Biochemist: The target is the iron donor protein CyaY from Candidatus Paracaedibacteraceae: MTNIRALARQTLHLIAIFIEENVPEVEVEPGEEDVLIIDSHDQNFLLNYHGVTQQIWYSSAMSGAHHFALAEDGVWHCTRSKNTLDDVLSKELSHLCQRDVIIPNA

The starting binder is a nanobody, numbered sequentially along its chain: QVQLVESGGGLVQPGGSLRLSCAASRSFTDGTDNGWYRQAPGKERESVASHFSDGTTAYADSVKGRFTISRDNAKNTVYLQMNSLKPEDTAVYYCTTIDHKRKRYSWGQGTQVTVSS

Predicted structure:
Amino acid sequence: MTNIRALARQTLHLIAIFIEENVPEVEVEPGEEDVLIIDSHDQNFLLNYHGVTQQIWYSSAMSGAHHFALAEDGVWHCTRSKNTLDDVLSKELSHLCQRDVIIPNA
Amino acid sequence: QVQLVESGGGLVQPGGSLRLSCAASRSFTDGTDNGWYRQAPGKERESVASHFSDGTTAYADSVKGRFTISRDNAKNTVYLQMNSLKPEDTAVYYCTTIDHKRKRYSWGQGTQVTVSS
């Protein structure tokens, strides 16, 4: 049986580690246990695991709400577009940092 | 500020075992998640094992049944027991913490594990 909450928390951990190591332009901090907070210029970008839907929810100060479901390929896909979680984050981090920032396969 | 000190890496033959330790400079709060991650040459960093604050654990499929994460709160130490080691387990292994109460991420410098005959 797949523990989707555990997989989501591992995904958020990897994103946080990547940002701490590679993206000094922004700050990361853990929120409550299922929450990752990214801060840039007093704007908040939140990622959280939503237990009822079993999705990662991304609340972006730039682009609003995104919901990602885990697909059979192990990748978090947006429920309303063809984008993946790593695509959306990479695009927005690249904009915030004014350089290419590529989140590895999250 | 938490410092993490890793030990137990080294060279081992296929089928062998190693135990990695990660000693923290401060006690773990009841809101602390611990993890072990690894990065092999030319590959992305991947999650190996997690020990969440509620006591649950999770493992990468490639290590299930062979690796065990554990936490000793009295010693402020997290362990990774690695059994039945394979050449594909060769990587730098990193210990991490996410402390949701102190609002801190920390990780160590990594320890090399090499599985070779």
């Amino acid at each position: 049986m797949t523990n989707i909450r555990a997989l989501a928390r591992q995904t958020l951990h990897l994103i946080a580690i990547f940002i701490e190591e590679n993206v000094p332009e922004v700050e990361v901090e853990p929120g409550e246990e299922d929450v990752l907070i990214i801060d840039s210029h007093d704007q908040n970008f939140l990622l959280n695991y939503h237990g009822v839907t079993q999705q990662i929810w991304y609340s972006s100060a730039m682009s609003g709400a995104h919901h990602f479901a885990l697909a059979e390929d192990g990748v978090w896909h947006c429920t309303r577009s063809k984008n993946t979680l790593d695509d959306v984050l990479s695009k927005e981090l690249s904009h915030l940092c004014q350089r290419d920032v590529i989140i590895p396969n999250a | 500020q938490v410092q993490l000190v890793e030990s137990g890496g080294g060279l081992v033959q296929p089928g062998g075992s190693l135990r990695l330790s990660c000693a923290a400079s401060r006690s773990f709060t009841d809101g602390t998640d611990n993890g072990w991650y690894r990065q092999a040459p030319g590959k992305e960093r991947e999650s190996v094992a997690s020990h969440f604050s509620d006591g649950t654990t999770a493992y990468a499929d490639s290590v299930k049944g062979r690796f065990t994460i554990s936490r000793d709160n009295a010693k402020n130490t997290v362990y990774l027991q690695m059994n039945s080691l394979k050449p594909e387990d060769t990587a730098v292994y990193y210990c991490t913490t996410i402390d949701h109460k102190r609002k801190r991420y920390s990780w160590g410098q990594g320890t090399q594990v090499t599985v070779s005959s």

How does it sit?

Structural biologist: It lies along a target helix. In CDR1, binder Asp33 forms a salt bridge with target Arg9 and a hydrogen bond with His13. CDR2's Phe52 covers target Ala6, Arg9 and His13, while framework Tyr37 and Trp107 meet target Ile17. CDR3 extends over the neighboring strand and loop. All structures and binding effects here are computed estimates, with no experiment behind them.

Biochemist: Taking that as the reference, would a candidate with S50L and H100Y be preferred?

Structural biologist: No, the reference is predicted to bind better. In the reference, binder Ser50 hydrogen-bonds to target Gln10, and binder His100 to the backbone of target Gly31 and Glu32. Leucine cannot form the first bond and tyrosine is bulkier, but with no reliable pose, neither can be singled out.

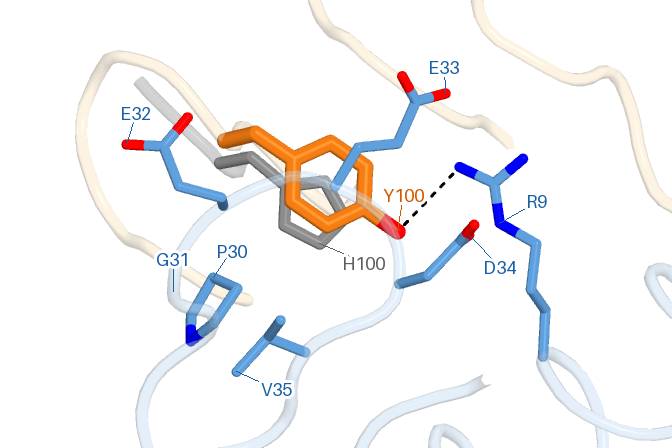
H100Y near target Gly31, Glu32 and Glu33, with the old side chain gray, the new one orange and target residues blue. Only one of the repeated predictions is pictured each time, with dashes for its possible hydrogen bonds; some don't hold up in repeat predictions, and the text doesn't count them.

Biochemist: Would H100R count as affinity-maturing?

Structural biologist: Yes, predicted affinity improves, making this the reference. The new CDR3 arginine bonds to the backbone of target Glu33 instead of Gly31 and Glu32. Positive charge may suit that acidic loop, although target Arg9 is close and binder Asp33 and Phe52 lose touch with target His13.

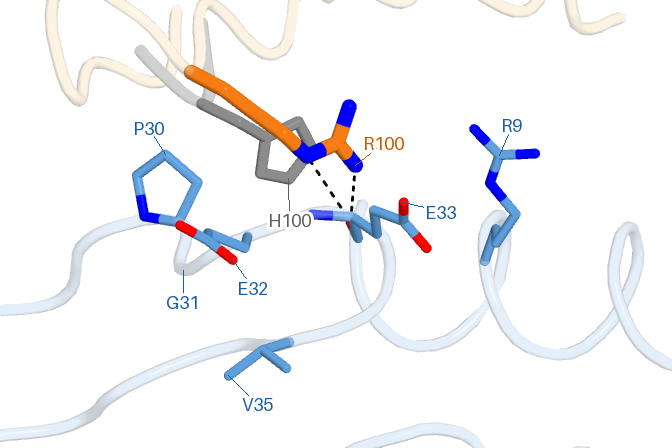
H100R beside target Arg9, Glu32 and Glu33.

Biochemist: Where does T96Y with R104M land relative to the reference?

Structural biologist: Far above it in the predictions, so both replacements carry forward. Binder Thr96 reached only target Ile17; tyrosine also lies against His13 and hydrogen-bonds to it. Binder Asp33 and Phe52 regain His13 too. Position 104 only grazes target Pro30 either way, so the ring filling space along the helix is the likelier cause, though it is not isolated.

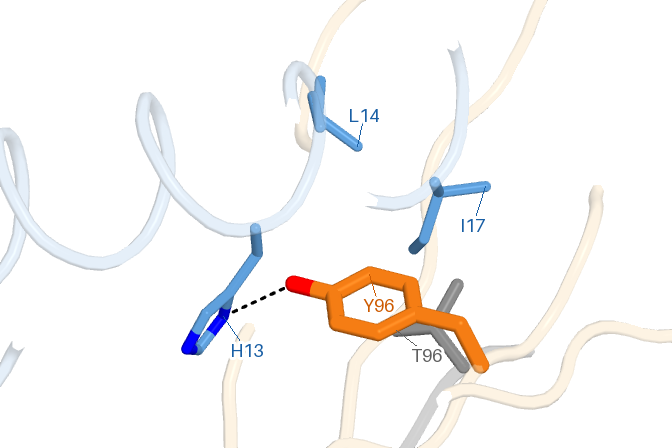
T96Y with target His13, Leu14 and Ile17.

Biochemist: Would you expect F52L with R100N to help engagement?

Structural biologist: No, it should hinder it severely. Leucine at binder position 52 keeps target Ala6 and Arg9 but loses His13, and asparagine gives up Arg100's bond to the backbone of target Gly31. Both shorter side chains may simply fall short.

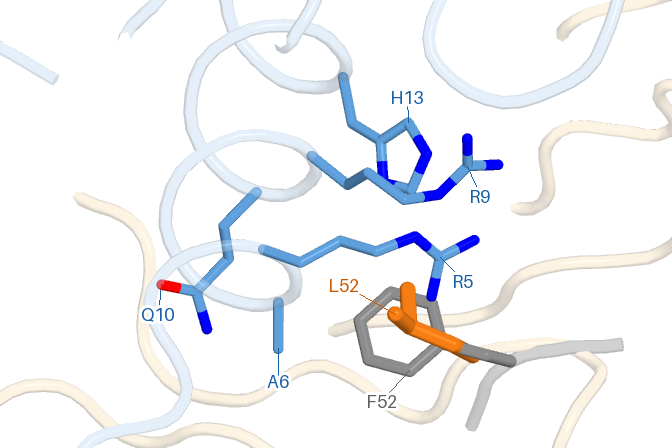
F52L facing target Ala6, Arg9 and His13.

Biochemist: In what direction, if any, would S53D with Y105K move binding?

Structural biologist: Sharply downward, by prediction. Binder position 53, previously without a lasting contact, gains a salt bridge to target Arg9, and Lys105 gains one to target Glu20. But the tyrosine's contacts with target Ala16, Glu29 and Pro30 disappear, suggesting that the charge pairs cannot replace a broad ring.

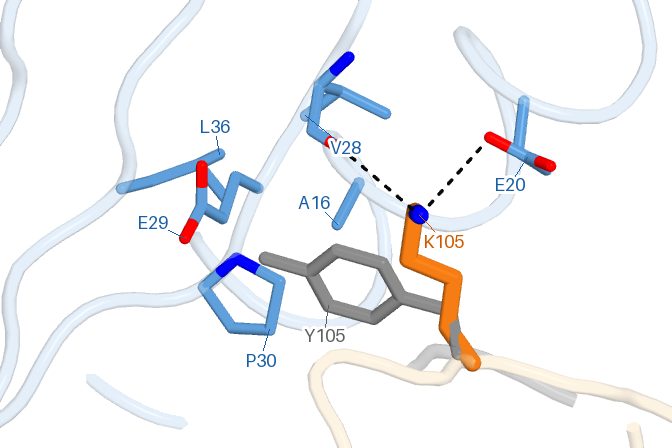
Y105K near target Ala16, Glu20, Val28 and Pro30.

Biochemist: Would D54Y with Y105W be preferred over the reference?

Structural biologist: No, the reference is expected to bind far better. Binder Tyr54 reaches target Arg5 and Arg9, where aspartate had no stable contact. Tryptophan covers the old tyrosine's patch plus target Leu36, trading a bond to the Glu29 backbone for one to Glu20. These contacts do not explain the loss.

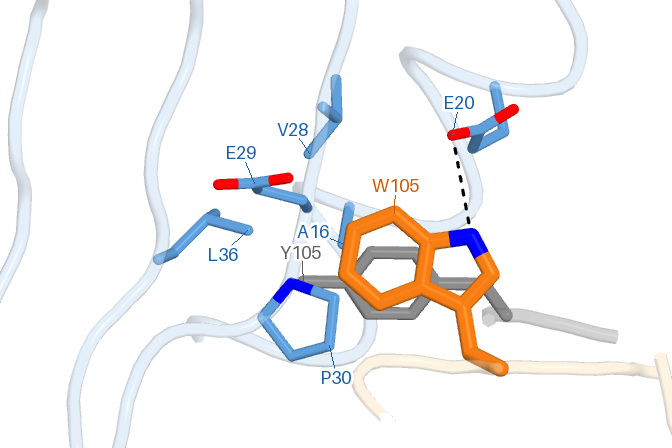
Y105W over target Glu20, Glu29, Pro30 and Leu36.

Biochemist: Would F52R with D54E mature affinity?

Structural biologist: No, predicted affinity erodes badly, and the model settles on no dependable pose. Binder Asp54 had no lasting contact to lose, whereas Phe52 lay against target Arg9, which could repel an incoming arginine.

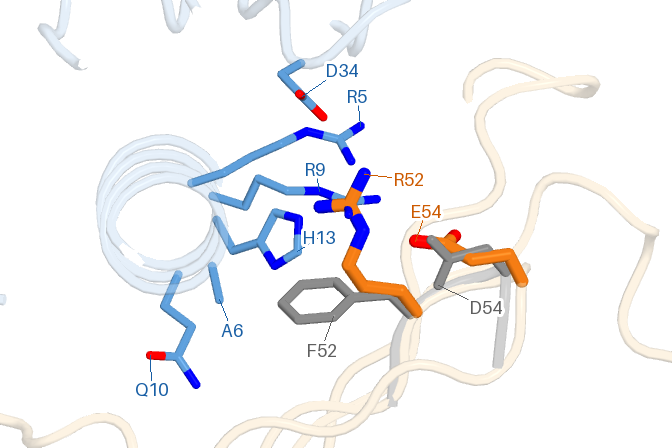
F52R and D54E, overlaid on the reference pose near target Arg5, Arg9 and His13.

Biochemist: Where does D33E with Y96H land?

Structural biologist: Far below the reference in the modeling, with its placement uncertain. Binder Asp33 and Tyr96 both hydrogen-bond to target His13 in the reference. A longer acid and a smaller ring might each disturb that arrangement.

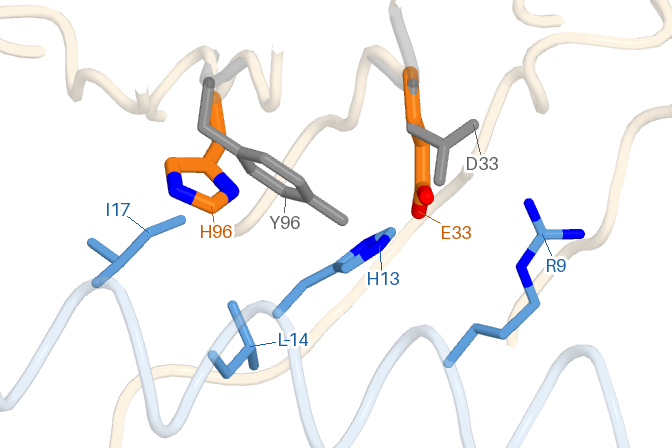
D33E and Y96H, overlaid on the reference pose beside target Arg9, His13 and Ile17.

Biochemist: Should I98H with Y105V help the binder engage?

Structural biologist: No, it should hinder it greatly, and no clear pose emerges. Binder Ile98 sits between target His13 and Pro30, with Tyr105 also on Pro30. A polar ring at 98 and a short valine at 105 probably cover this surface poorly.

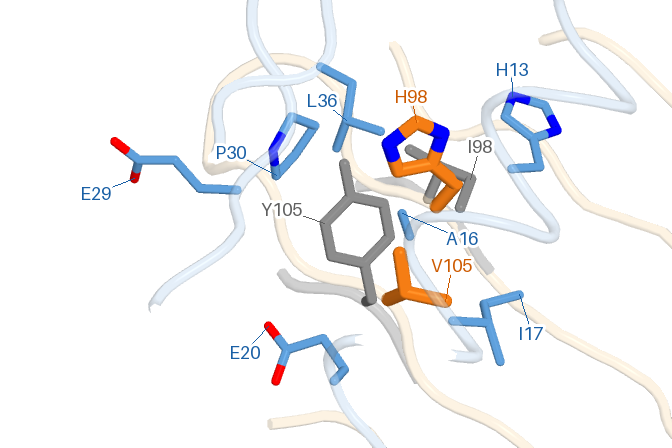
Y105V and I98H, overlaid on the reference pose around target His13, Glu20 and Pro30.

Biochemist: Which way would I98V with M104Y move binding?

Structural biologist: Upward, in the predictions, and this becomes the reference. Valine keeps isoleucine's contacts with target His13 and Pro30, while position 104 still only brushes Pro30. Binder Tyr105 gains target Leu36 but loses Glu20 and its bond to the Glu29 backbone. CDR3 may settle more comfortably, though neither replacement can claim the credit alone.

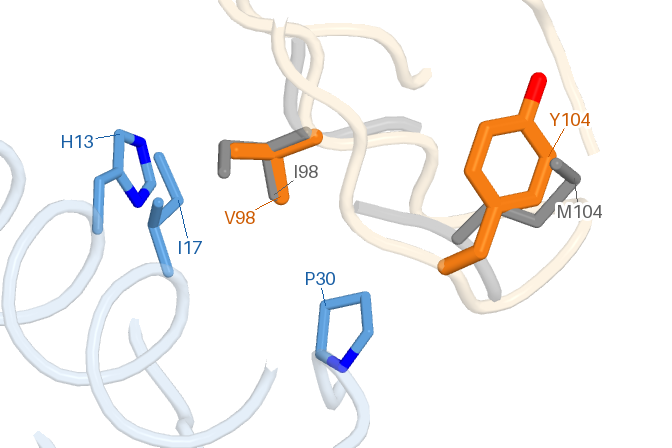
I98V and M104Y with target His13, Ile17 and Pro30.

Biochemist: Would D99N be preferred?

Structural biologist: No; neither is predicted to bind better, so the reference stays. Acid or amide, this CDR3 residue hardly reaches target Pro30, which may be why its charge matters little.

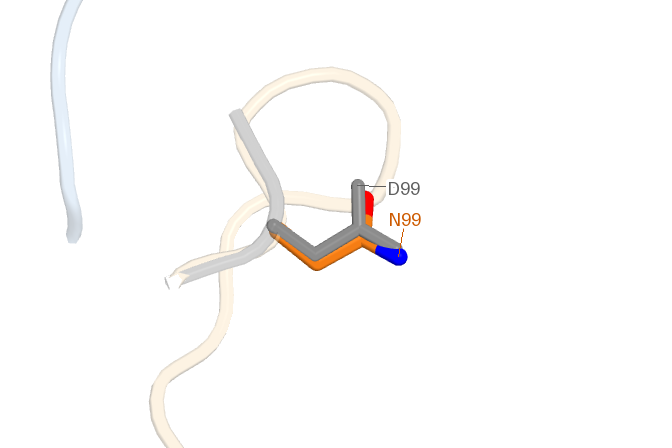
D99N, with no target residue near enough to draw.

Biochemist: Would Y96R with V98Y be a maturing change?

Structural biologist: No, computed affinity drops steeply, without a trustworthy pose. Binder Tyr96 and Val98 both rest on target His13. Putting charge by target Ile17 and a large ring by Pro30 could spoil that fit.

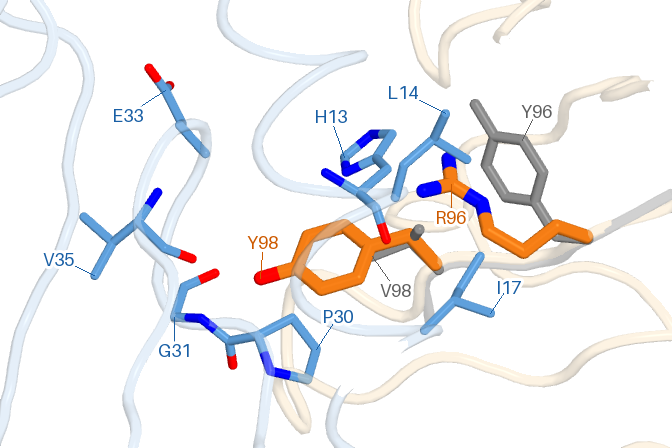
Y96R and V98Y, overlaid on the reference pose near target His13, Ile17 and Pro30.

Biochemist: Where does R100H land?

Structural biologist: On par in the predictions, leaving arginine in place. Histidine bonds to the backbone of target Gly31 and Glu32, whereas arginine bonds to Gly31 and Glu33. Arginine's earlier advantage therefore seems to depend on the surrounding binder residues, rather than on charge alone.

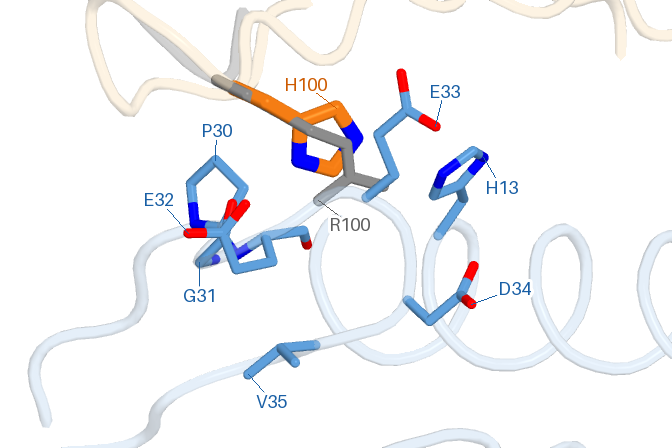
R100H along target Gly31, Glu32 and Glu33.

Biochemist: Would you expect Y96W to help?

Structural biologist: No, it should hinder engagement greatly. Tryptophan touches target His13 and Ile17 just as tyrosine does, but binder Ser47 loses its hydrogen bond to target Gln10. The larger ring may nudge the binder out of position, though the contacts say little about so large a drop.

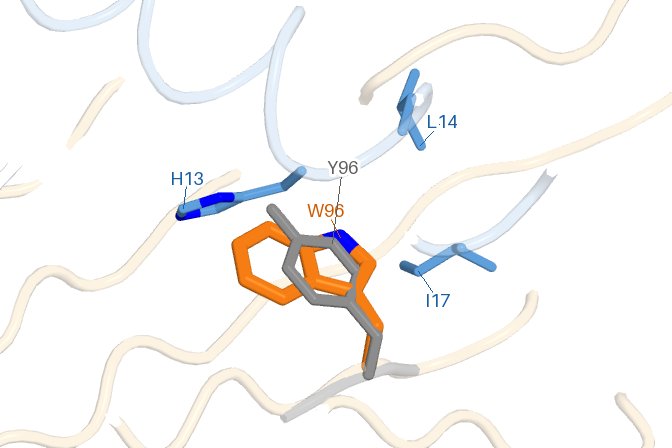
Y96W against target His13, Leu14 and Ile17.

Biochemist: In what direction would F52R alone move binding?

Structural biologist: Far downward, by prediction, with no convincing pose. So this replacement is damaging even without D54E. It removes the ring from target Ala6 and Arg9, and presumably sets like charges together.

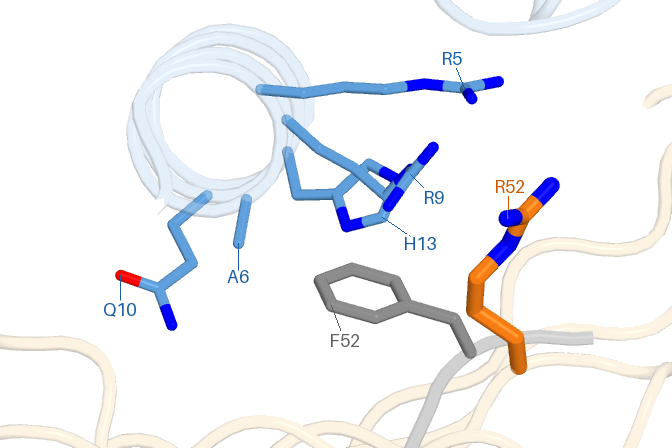
F52R near target Arg5, Ala6 and Arg9.

Biochemist: Would Y105R be preferred to the reference?

Structural biologist: No, modeled binding is much better for the reference. Arginine gains a salt bridge to target Glu20 and a bond to the Glu29 backbone, but abandons Val28 and Leu36. Binder Val98 also loses target Pro30. As with lysine, nonpolar coverage seems worth more than the charge pair.

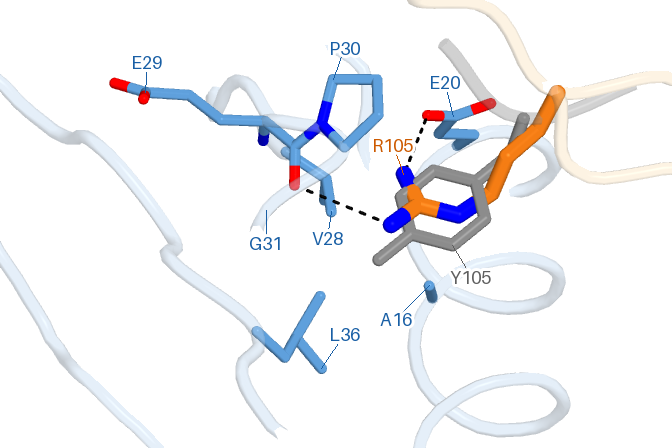
Y105R among target Glu20, Val28, Pro30 and Leu36.

Biochemist: Would D33G with Y104M mature affinity?

Structural biologist: No, expected affinity erodes heavily. Glycine forfeits binder Asp33's links to target Arg9 and His13. The pose shifts, and binder Tyr96 slips off His13. Position 104 loses only a glancing contact, and an earlier reference carried methionine there, so the missing aspartate is the likelier cause.

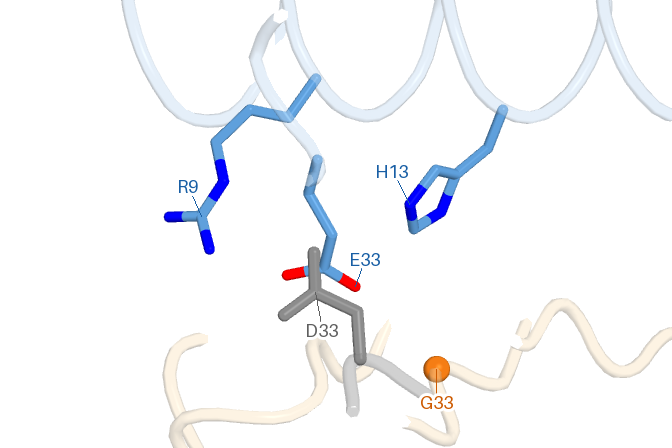
D33G with target Arg9, His13 and Glu33.

Biochemist: Where does R100K with Y104H land?

Structural biologist: Level with the reference in the predictions, so neither is kept. Lysine rests on target Pro30 without arginine's backbone bonds, suggesting those are dispensable. Histidine at 104, like tyrosine, just skims Pro30.

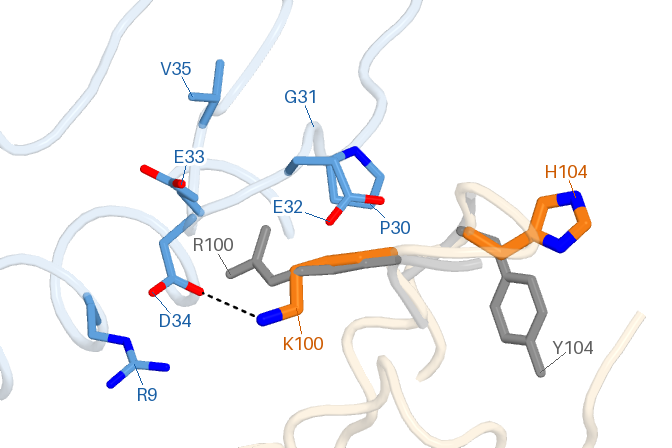
R100K and Y104H near target Arg9, Pro30 and Glu33.

Biochemist: Should V98I with Y104I help?

Structural biologist: No, it should hinder engagement. Binder Ile98 keeps valine's partners, target His13 and Pro30, while position 104 loses its faint contact. Binder Tyr105 trades target Leu36 for Glu20 and the Glu29 backbone bond. That reverses its earlier shift, hinting that the Leu36 arrangement is preferable, but the two replacements remain entangled.

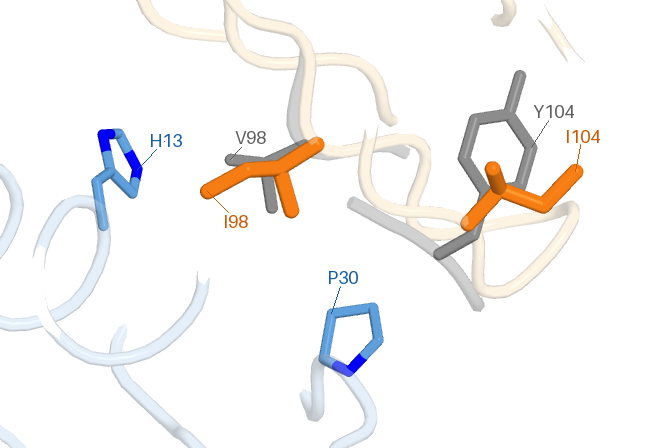
V98I and Y104I beside target His13 and Pro30.

Biochemist: Which design comes out best overall?

Structural biologist: The one carrying T96Y, I98V, H100R and R104Y, all in CDR3. It has a confidently modeled interface and is predicted to bind far better than the start: QVQLVESGGGLVQPGGSLRLSCAASRSFTDGTDNGWYRQAPGKERESVASHFSDGTTAYADSVKGRFTISRDNAKNTVYLQMNSLKPEDTAVYYCYTVDRKRKYYSWGQGTQVTVSS

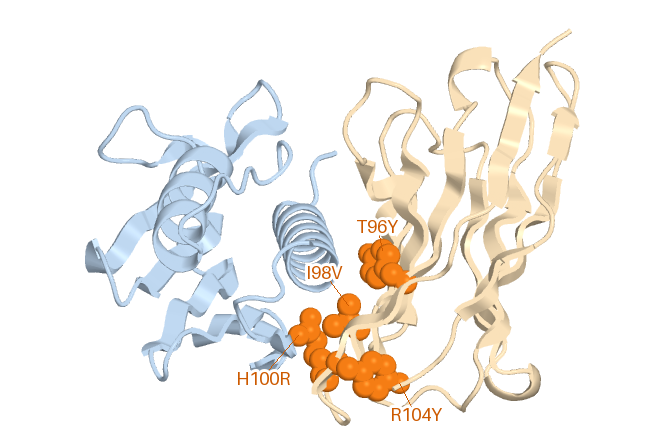
The final complex, with the target pale blue, the binder pale orange and side chains differing from the start as orange spheres.

Biochemist: What does this target want from a binder?

Structural biologist: The predictions favor a closely fitted cover for its helix and adjoining strand. That means a short acid at binder position 33 for target Arg9 and His13, phenylalanine at 52 over Ala6 and Arg9, and tyrosine at 96 against His13 and Ile17. They also favor a compact nonpolar residue at 98 by target Pro30, and tyrosine at 105 across Ala16, Val28, Pro30 and Leu36. Binder Ser47 and Ser50 bond to target Gln10, while framework Tyr37, Arg45 and Trp107 hold the helix farther along. Binder positions 99, 100 and 104 appear more forgiving.

The predictions argue against arginine at binder position 52, tryptophan at 96, removing the acid at 33, and trading the ring at 105 for a salt bridge.